The target is human acyl-coenzyme A thioesterase THEM4.

Target sequence: MPFNYSDDYCFACGKKNPIGLKLDVKTSDGKAWAEFVPRKEFEGYHGYLHGGIIATLLDEIMVYAAHTVRIPSLTAELTVRYKKPALIGSRLLIEGKVVQNRGRLIRTEGTIKNEEGDIIATARATYMQVSG

Starting minibinder: HNIDRDELLERIREFYEEHEEKPDIYDFDFDGFVVNLYIWDDDGFVDVTVTILTEEYDLLHSMSAPKENAEEMFEAFVDEAVEVARRQ

This is the structural model for those sequences.
């Protein structure tokens, strides 16, 4: 049975973190998704969502996808490719899925799209269950 | 545990050549280890990741490079793989 190691203070999904993103993640069998509207407080370049926040969204969504099949201990590797800037105030769809689940290793892939269906960013990640 | 550097390199090359046109995740066994090849095609931008793991899929070492640099990465990877395998 999956464990949720996140508490209410997680920067990405924690509901009690006053500066958090408060992402409301939905999950189903190896998949996770959420909608997100960037606030001005998350601005990088004028009018655009900071690339670090984009990476956080992808990391979080892929962790949730992994958690549906097994509780990972640590992110071992995260790769993000930025395709298009994300506008502050635009609605984004963030999706993640498990692409390999074998032994202590889980690999995932993720995407962010805007309302027009354009790909904002893509990602892949590897998670390892720590022994000891 | 000792593994043969040149034999591993040859096996990675052969396995990559066999699969390079079909981006996906592949495993093969080598001397009691698992070698994982992850070919990620992101709209024509292809990354290749090679990983060595124990039979229980504990990660020992991993390297990635764009497809254009895969051969140089395989050579560097096997040098490290020999070292980490020796410590097992």
């Amino acid at each position: 049975m999956p464990f949720n190691y996140s508490d209410d203070y997680c920067f990405a999904c924690g509901k009690k973190n006053p500066i958090g993103l408060k992402l409301d993640v939905k999950t189903s069998d190896g998949k996770a998704w959420a909608e997100f509207v960037p606030r001005k407080e998350f601005e990088g370049y004028h009018g655009y969502l900071h690339g670090g926040i984009i990476a956080t969204l992808l990391d979080e969504i892929m962790v949730y996808a992994a958690h549906t099949v097994r509780i990972p201990s640590l992110t071992a590797e995260l790769t993000v490719r930025y395709k298009k800037p994300a506008l502050i105030g635009s609605r984004l769809l963030i999706e993640g899925k498990v692409v390999q689940n074998r032994g202590r290793l889980i690999r995932t892939e993720g995407t962010i799209k805007n309302e027009e269906g354009d790909i904002i960013a893509t990602a892949r990640a590897t998670y390892m269950q720590v022994s000891g | 545990h000792n593994i043969d550097r040149d034999e591993l390199l040859e096996r990675i090359r052969e396995f990559y050549e066999e699969h390079e046109e079909k981006p996906d995740i592949y495993d093969f066994d080598f001397d009691g280890f698992v070698v994982n090849l992850y070919i990620w095609d992101d709209d024509g931008f292809v990354d290749v990741t090679v990983t060595i793991l124990t039979e229980e899929y504990d990660l020992l070492h991993s390297m990635s490079a764009p497809k254009e640099n895969a051969e140089e990465m395989f050579e560097a990877f096997v040098d490290e793989a020999v070292e980490v395998a020796r410590r097992q």

Every structure here is computed, and every outcome comes from a prediction of the interface rather than a measured affinity.

## Mutant 1

D31E leaves predicted binding about the same. This binder loop position makes no steady contact with the target as either aspartate or glutamate, so the extra methylene has little to act on. The starting sequence remains the working design.

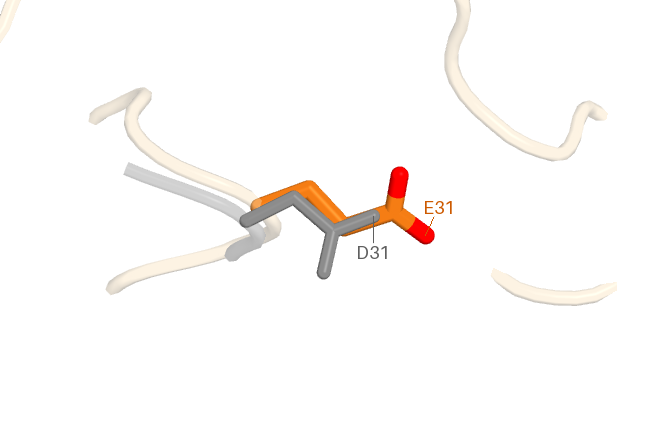
D31E, with the old side chain in gray and the new in orange; target residues, blue in these close-ups, are too distant to appear here. Each close-up shows one of several predicted models, with close polar atoms joined by dashes; the text follows the consensus of the predictions, so the two can differ.

## Mutant 2

Y38E underperforms in silico and is dropped. On the binder's second strand, Y38 lies against target R107 and R124 and hydrogen-bonds to target E109. With glutamate, the complex cannot be modelled reliably. An acid might seem a good partner for arginines, but it probably sacrifices the ring's broad contact while bringing like charge toward E109.

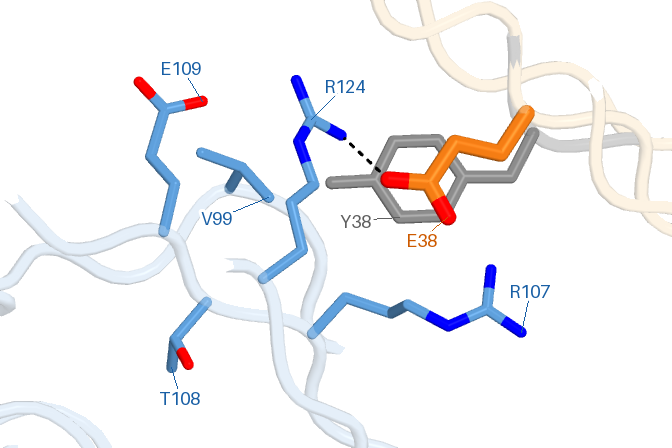
Y38E beside target R107, E109 and R124.

## Mutant 3

Together, D42S and F45D are expected to enhance affinity. Binder D42, on the second strand, forms salt bridges with target R81 and K83 and a hydrogen bond with T122. Serine gives up the charge but keeps the T122 bond and hydrogen-bonds to K83, with backbone taking part. On the third strand, F45 only grazes R81, whereas D45 rests against it and pairs with K83.

Binder W40 also gains contact with target E109, and binder D43 with target I119. Moving the acid may suit this basic patch, though neither edit can be credited alone. Both enter the working design.

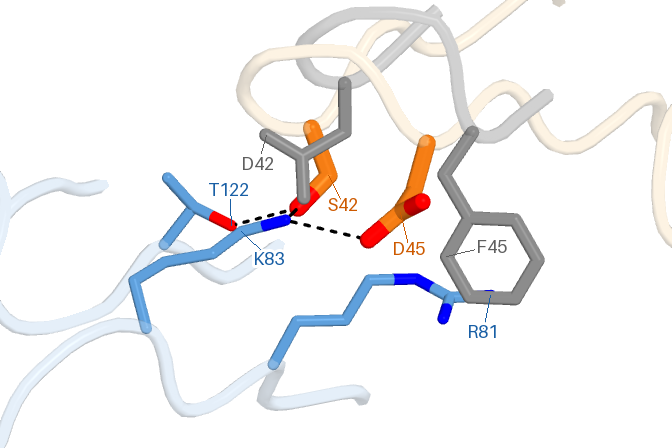
D42S and F45D with target R81, K83 and T122.

## Mutant 4

With I25L and Y57K, predicted binding is much weaker. On the binder's first strand, leucine keeps I25's contacts with target V99 and Q100 but loses R107. In the loop after the third strand, Y57 hydrogen-bonds to target R102 and lies against R102 and L105; lysine touches only G103. A positive charge beside R102 is a plausible liability, although the leucine may share the blame. Neither is kept.

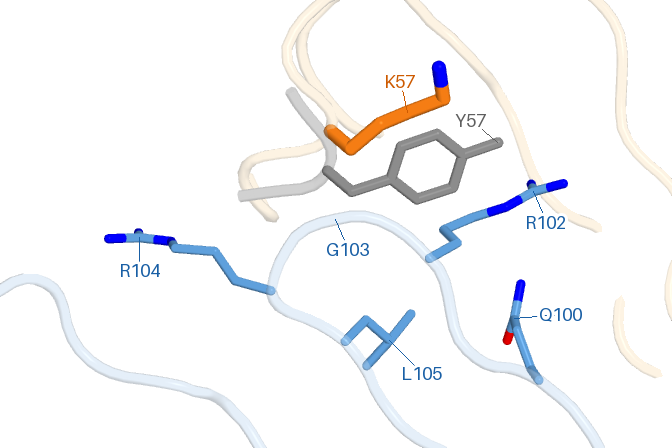
Y57K near target R102, G103 and L105.

## Mutant 5

The pair N36T and D47Y is expected to hurt badly. In the working design, second-strand N36 hydrogen-bonds to target R107, and third-strand D47 forms a salt bridge with target R81. The mutant has no dependable docked structure to inspect. Tyrosine removes a complementary charge and threonine changes the reach and branching of a polar side chain, so either could be responsible. Both are discarded.

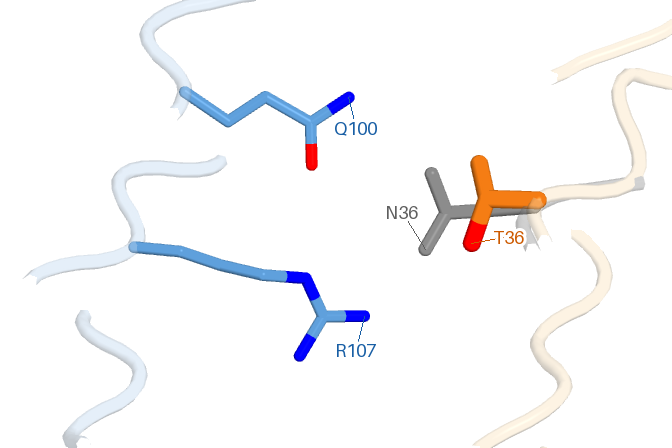
N36T near target Q100 and R107, with the mutant laid onto the earlier design's pose.

## Mutant 6

Combining N36Q with D45I makes little difference in silico. The longer amide at binder position 36 keeps the bond to target R107 and also reaches Q100. Isoleucine at 45 still leans on target R81 but cannot form the salt bridge to K83, and binder S42 loses a hydrogen bond to that lysine. Gain and loss may cancel, or both may be minor. The working design stays as it is.

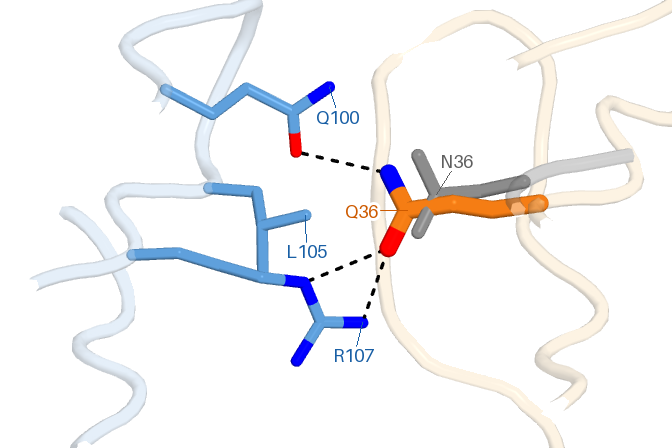
N36Q with target Q100, L105 and R107.

## Mutant 7

Predicted binding is stronger with L59I and K67E, and both are carried forward. Leucine and isoleucine at binder loop position 59 each touch target M128, while loop position 67 has no steady partner before or after. Binder D58 regains contact with target R104, and D45 loses its contact with R81. These shifts do not clearly explain the gain. Exchanging lysine for glutamate could help at long range against so basic a surface, but that is only an inference.

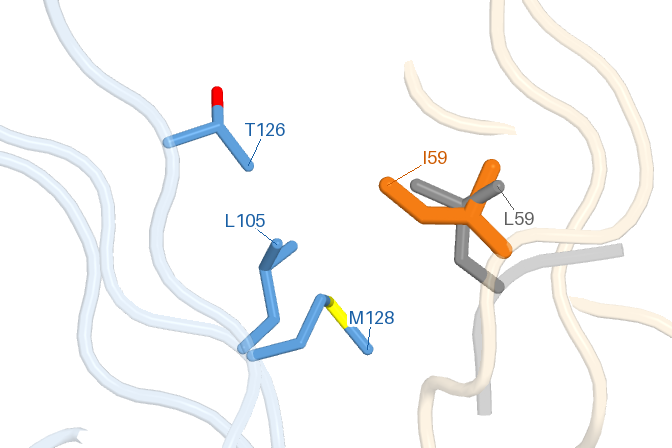
L59I beside target L105, T126 and M128.

## Mutant 8

N36H with D47N underperforms by a wide margin in silico and is set aside. The edits replace the binder's partners for target R107 and R81, and the model finds no convincing placement. Asparagine is nearly the shape of aspartate but cannot make a salt bridge, which hints that charge matters at 47. As in mutant 5, however, position 36 changes too, so the cause is unresolved.

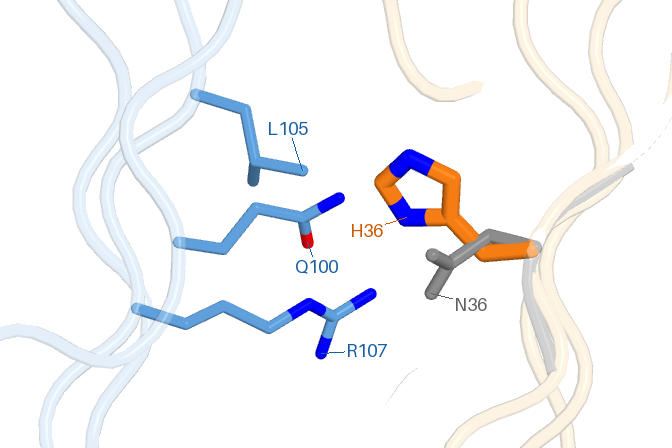
N36H near target Q100 and R107, with the mutant laid onto the earlier design's pose.

## Mutant 9

On its own, I59Y is expected to reduce affinity. Tyrosine still meets target M128, but its neighbours in the binder loop suffer: E56 loses its backbone-to-backbone hydrogen bond with target R104, and D58 no longer nestles against that arginine. Binder Y57 gains a bond to target Q100 while D27 loses one. The larger ring probably displaces the loop, and the working design keeps isoleucine.

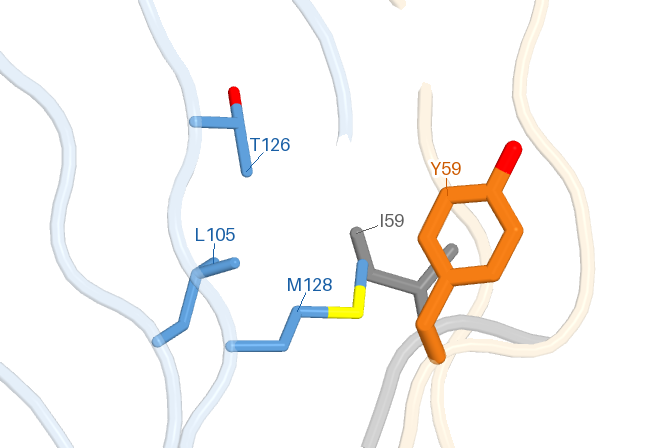
I59Y beside target L105, T126 and M128.

## Mutant 10

Y38Q and Y57E together make predicted binding far weaker, and neither is retained. Binder Y38 covers target R107 and R124, while Y57 lies along target R102, G103 and L105. Without them, no trustworthy complex emerges. Glutamine and glutamate can hydrogen-bond, but neither offers the flat surface that a ring presents to an arginine, which may be what is missing.

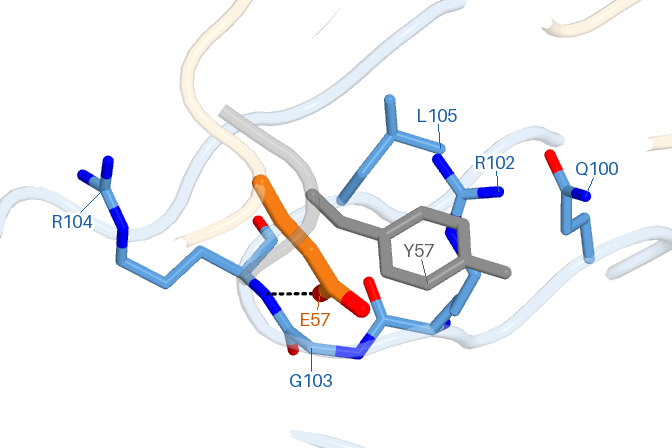
Y57E near target R102, G103 and L105.

## Mutant 11

N36S outperforms the working design in silico and replaces it. Serine on the binder's second strand hydrogen-bonds to target R107 just as asparagine does, so the contacts do not account for the gain. A compact hydroxyl may leave R107 more room among binder I25, Y38 and T51. Size is unlikely to be the whole story, since glutamine appears tolerated in mutant 6.

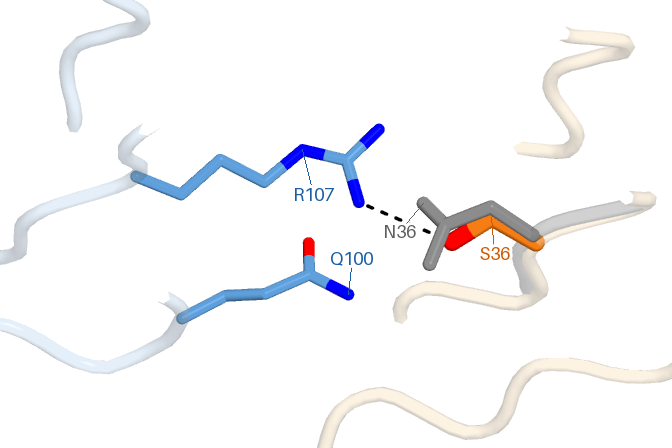
N36S with target Q100 and R107.

## Mutant 12

No clear change in affinity is expected from K22N with I59L. Binder loop position 22 stays out of steady contact. In the current model, I59 just brushes target L105, T126 and M128; leucine settles against M128, while binder E56 loses its backbone bond to R104. The two aliphatic residues look roughly interchangeable, a further reason not to credit isoleucine alone for mutant 7. Neither edit is adopted.

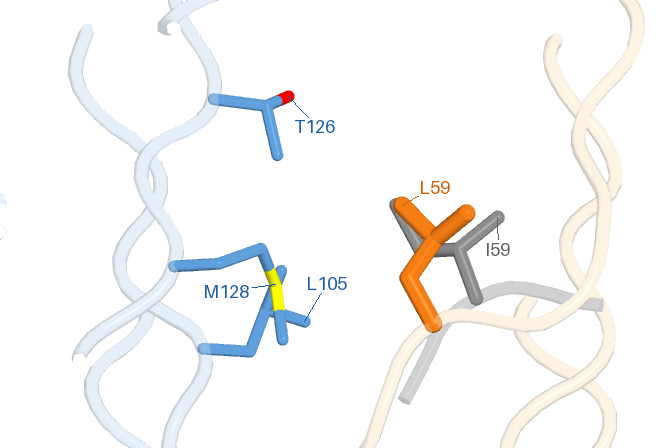
I59L beside target L105, T126 and M128.

## Mutant 13

T51Q plus Y57D is expected to hurt. Glutamine on the binder's third strand preserves T51's hydrogen bond to target R107. Aspartate at 57 looks well matched, forming a salt bridge with target R102, bonding to the R104 backbone and still touching L105. However, binder E56 trades its backbone pairing with R104 for a different hydrogen bond, and I25 loses target V99. The new ion pair apparently cannot offset the lost ring, the longer residue at 51, or both. The working design is unchanged.

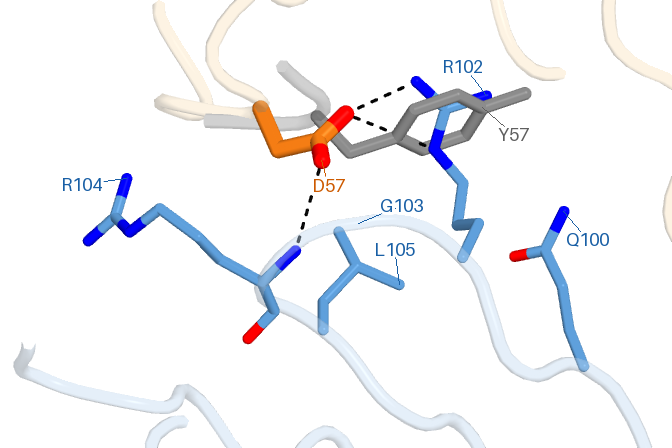
Y57D with target R102, R104 and L105.

## Mutant 14

The mutant carrying D27S and Y38R underperforms severely in silico and is rejected. First-strand D27 normally hydrogen-bonds to target Q100, and Y38 spans target R107, E109 and R124. The mutant's binding mode is too uncertain to read. Arginine could in principle pair with E109, but it would sit between target arginines, and losing D27 makes the binder less acidic still.

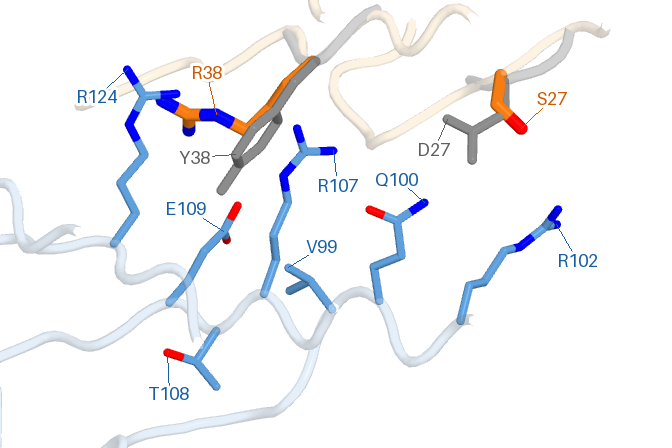
Y38R and D27S near target Q100, R107, E109 and R124, with the mutant laid onto the earlier design's pose.

## Mutant 15

A large drop in affinity is expected for D27N with S36R. Binder D27 and S36 accept the neighbouring target side chains Q100 and R107 as hydrogen-bond partners, and replacing them leaves no credible docked model. A long cation facing R107 is the likelier culprit, though neutralizing D27 is not tested separately. Neither edit goes forward.

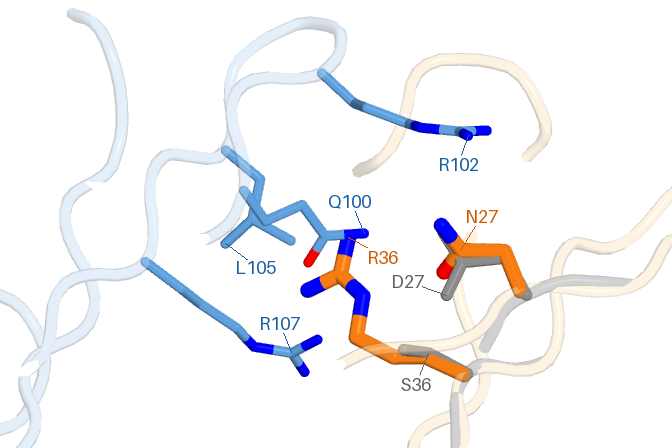
S36R and D27N near target Q100, R102 and R107, with the mutant laid onto the earlier design's pose.

## Mutant 16

Predicted binding falls sharply with Y38D and S42D, so both are dropped. Binder D38 forms a salt bridge with target R124 but loses tyrosine's contacts with R107 and E109. D42 recovers its original salt bridges to target R81 and K83, while the W40 and D43 contacts gained in mutant 3 disappear. Added ion pairs are evidently not enough. Given mutant 2, loss of the tyrosine is probably a major part of the cost.

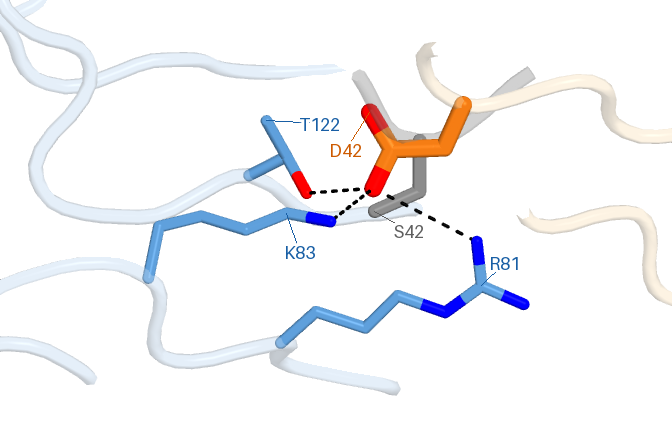
S42D with target R81, K83 and T122.

## Mutant 17

D43Y and Y57E are expected to reduce affinity greatly. In the binder loop between the second and third strands, tyrosine keeps D43's contact with target I119 but exchanges K83 for T122. E57 touches G103 and bonds to its backbone, abandoning target R102 and L105. Binder I25 and S36 also lose R107, which suggests a wider shift despite some new contacts. The edits cannot be separated, and neither is kept.

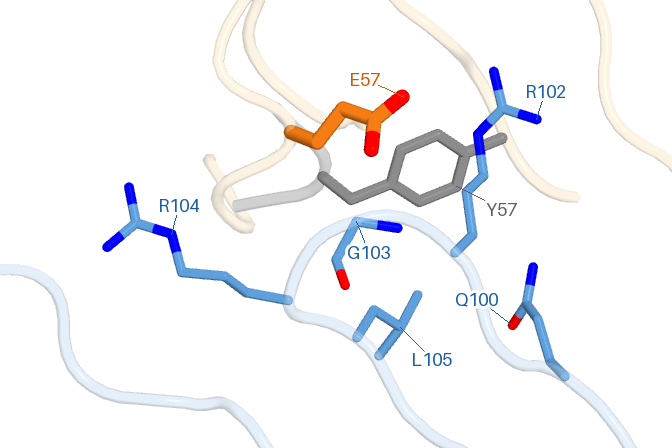
Y57E near target R102, G103 and L105.

## Mutant 18

E56V performs about as well as the working design in silico and is not adopted. Glutamate at this binder loop position holds target R104 through a backbone-to-backbone hydrogen bond, whereas valine only skims G103 and R104. That bond and the acidic side chain therefore seem dispensable here.

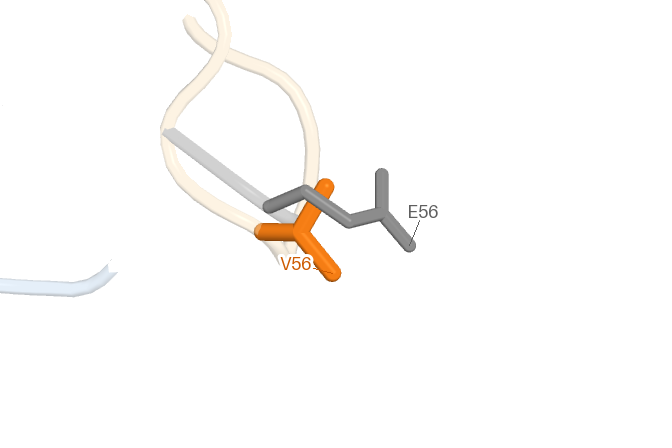
E56V, with no target residue close enough to be drawn.

## What THEM4 favors

The best design is mutant 11, which carries N36S, D42S, F45D, L59I and K67E. Its interface is modelled with confidence, and its predicted binding is much stronger than that of the start.

Final minibinder: HNIDRDELLERIREFYEEHEEKPDIYDFDFDGFVVSLYIWDSDGDVDVTVTILTEEYDILHSMSAPEENAEEMFEAFVDEAVEVARRQ

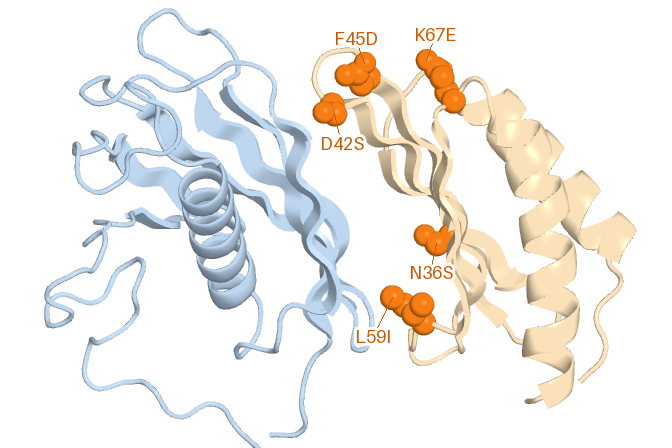
The final complex, with the target in pale blue, the binder in pale orange and side chains that differ from the start as orange spheres.

The predictions favor a binder sheet that meets the target's arginine-rich strands with aromatic rings and short polar side chains. Y38 has the clearest support, covering target R107 and R124 while bonding to E109. Binder W40, never edited, spreads across target T79, R81, E109 and T122 to R124. Y57 lies against target R102 and L105, and every mutant lacking it fares worse, though always alongside another edit.

Around these rings, the models favor serine at binder position 36 for target R107, with T49 and T51 bonding to R124 and R107. At the target's R81 and K83, they favor S42 with D45, and retaining D47. Binder D27 and D58 supply acids for target Q100 and R104, I25 supplies a nonpolar contact for V99, and position 59 suits isoleucine or leucine.

The predictions argue against trading the tyrosines for acids to gain salt bridges, placing lysine or arginine opposite the target's arginines, or putting a bulky ring at 59.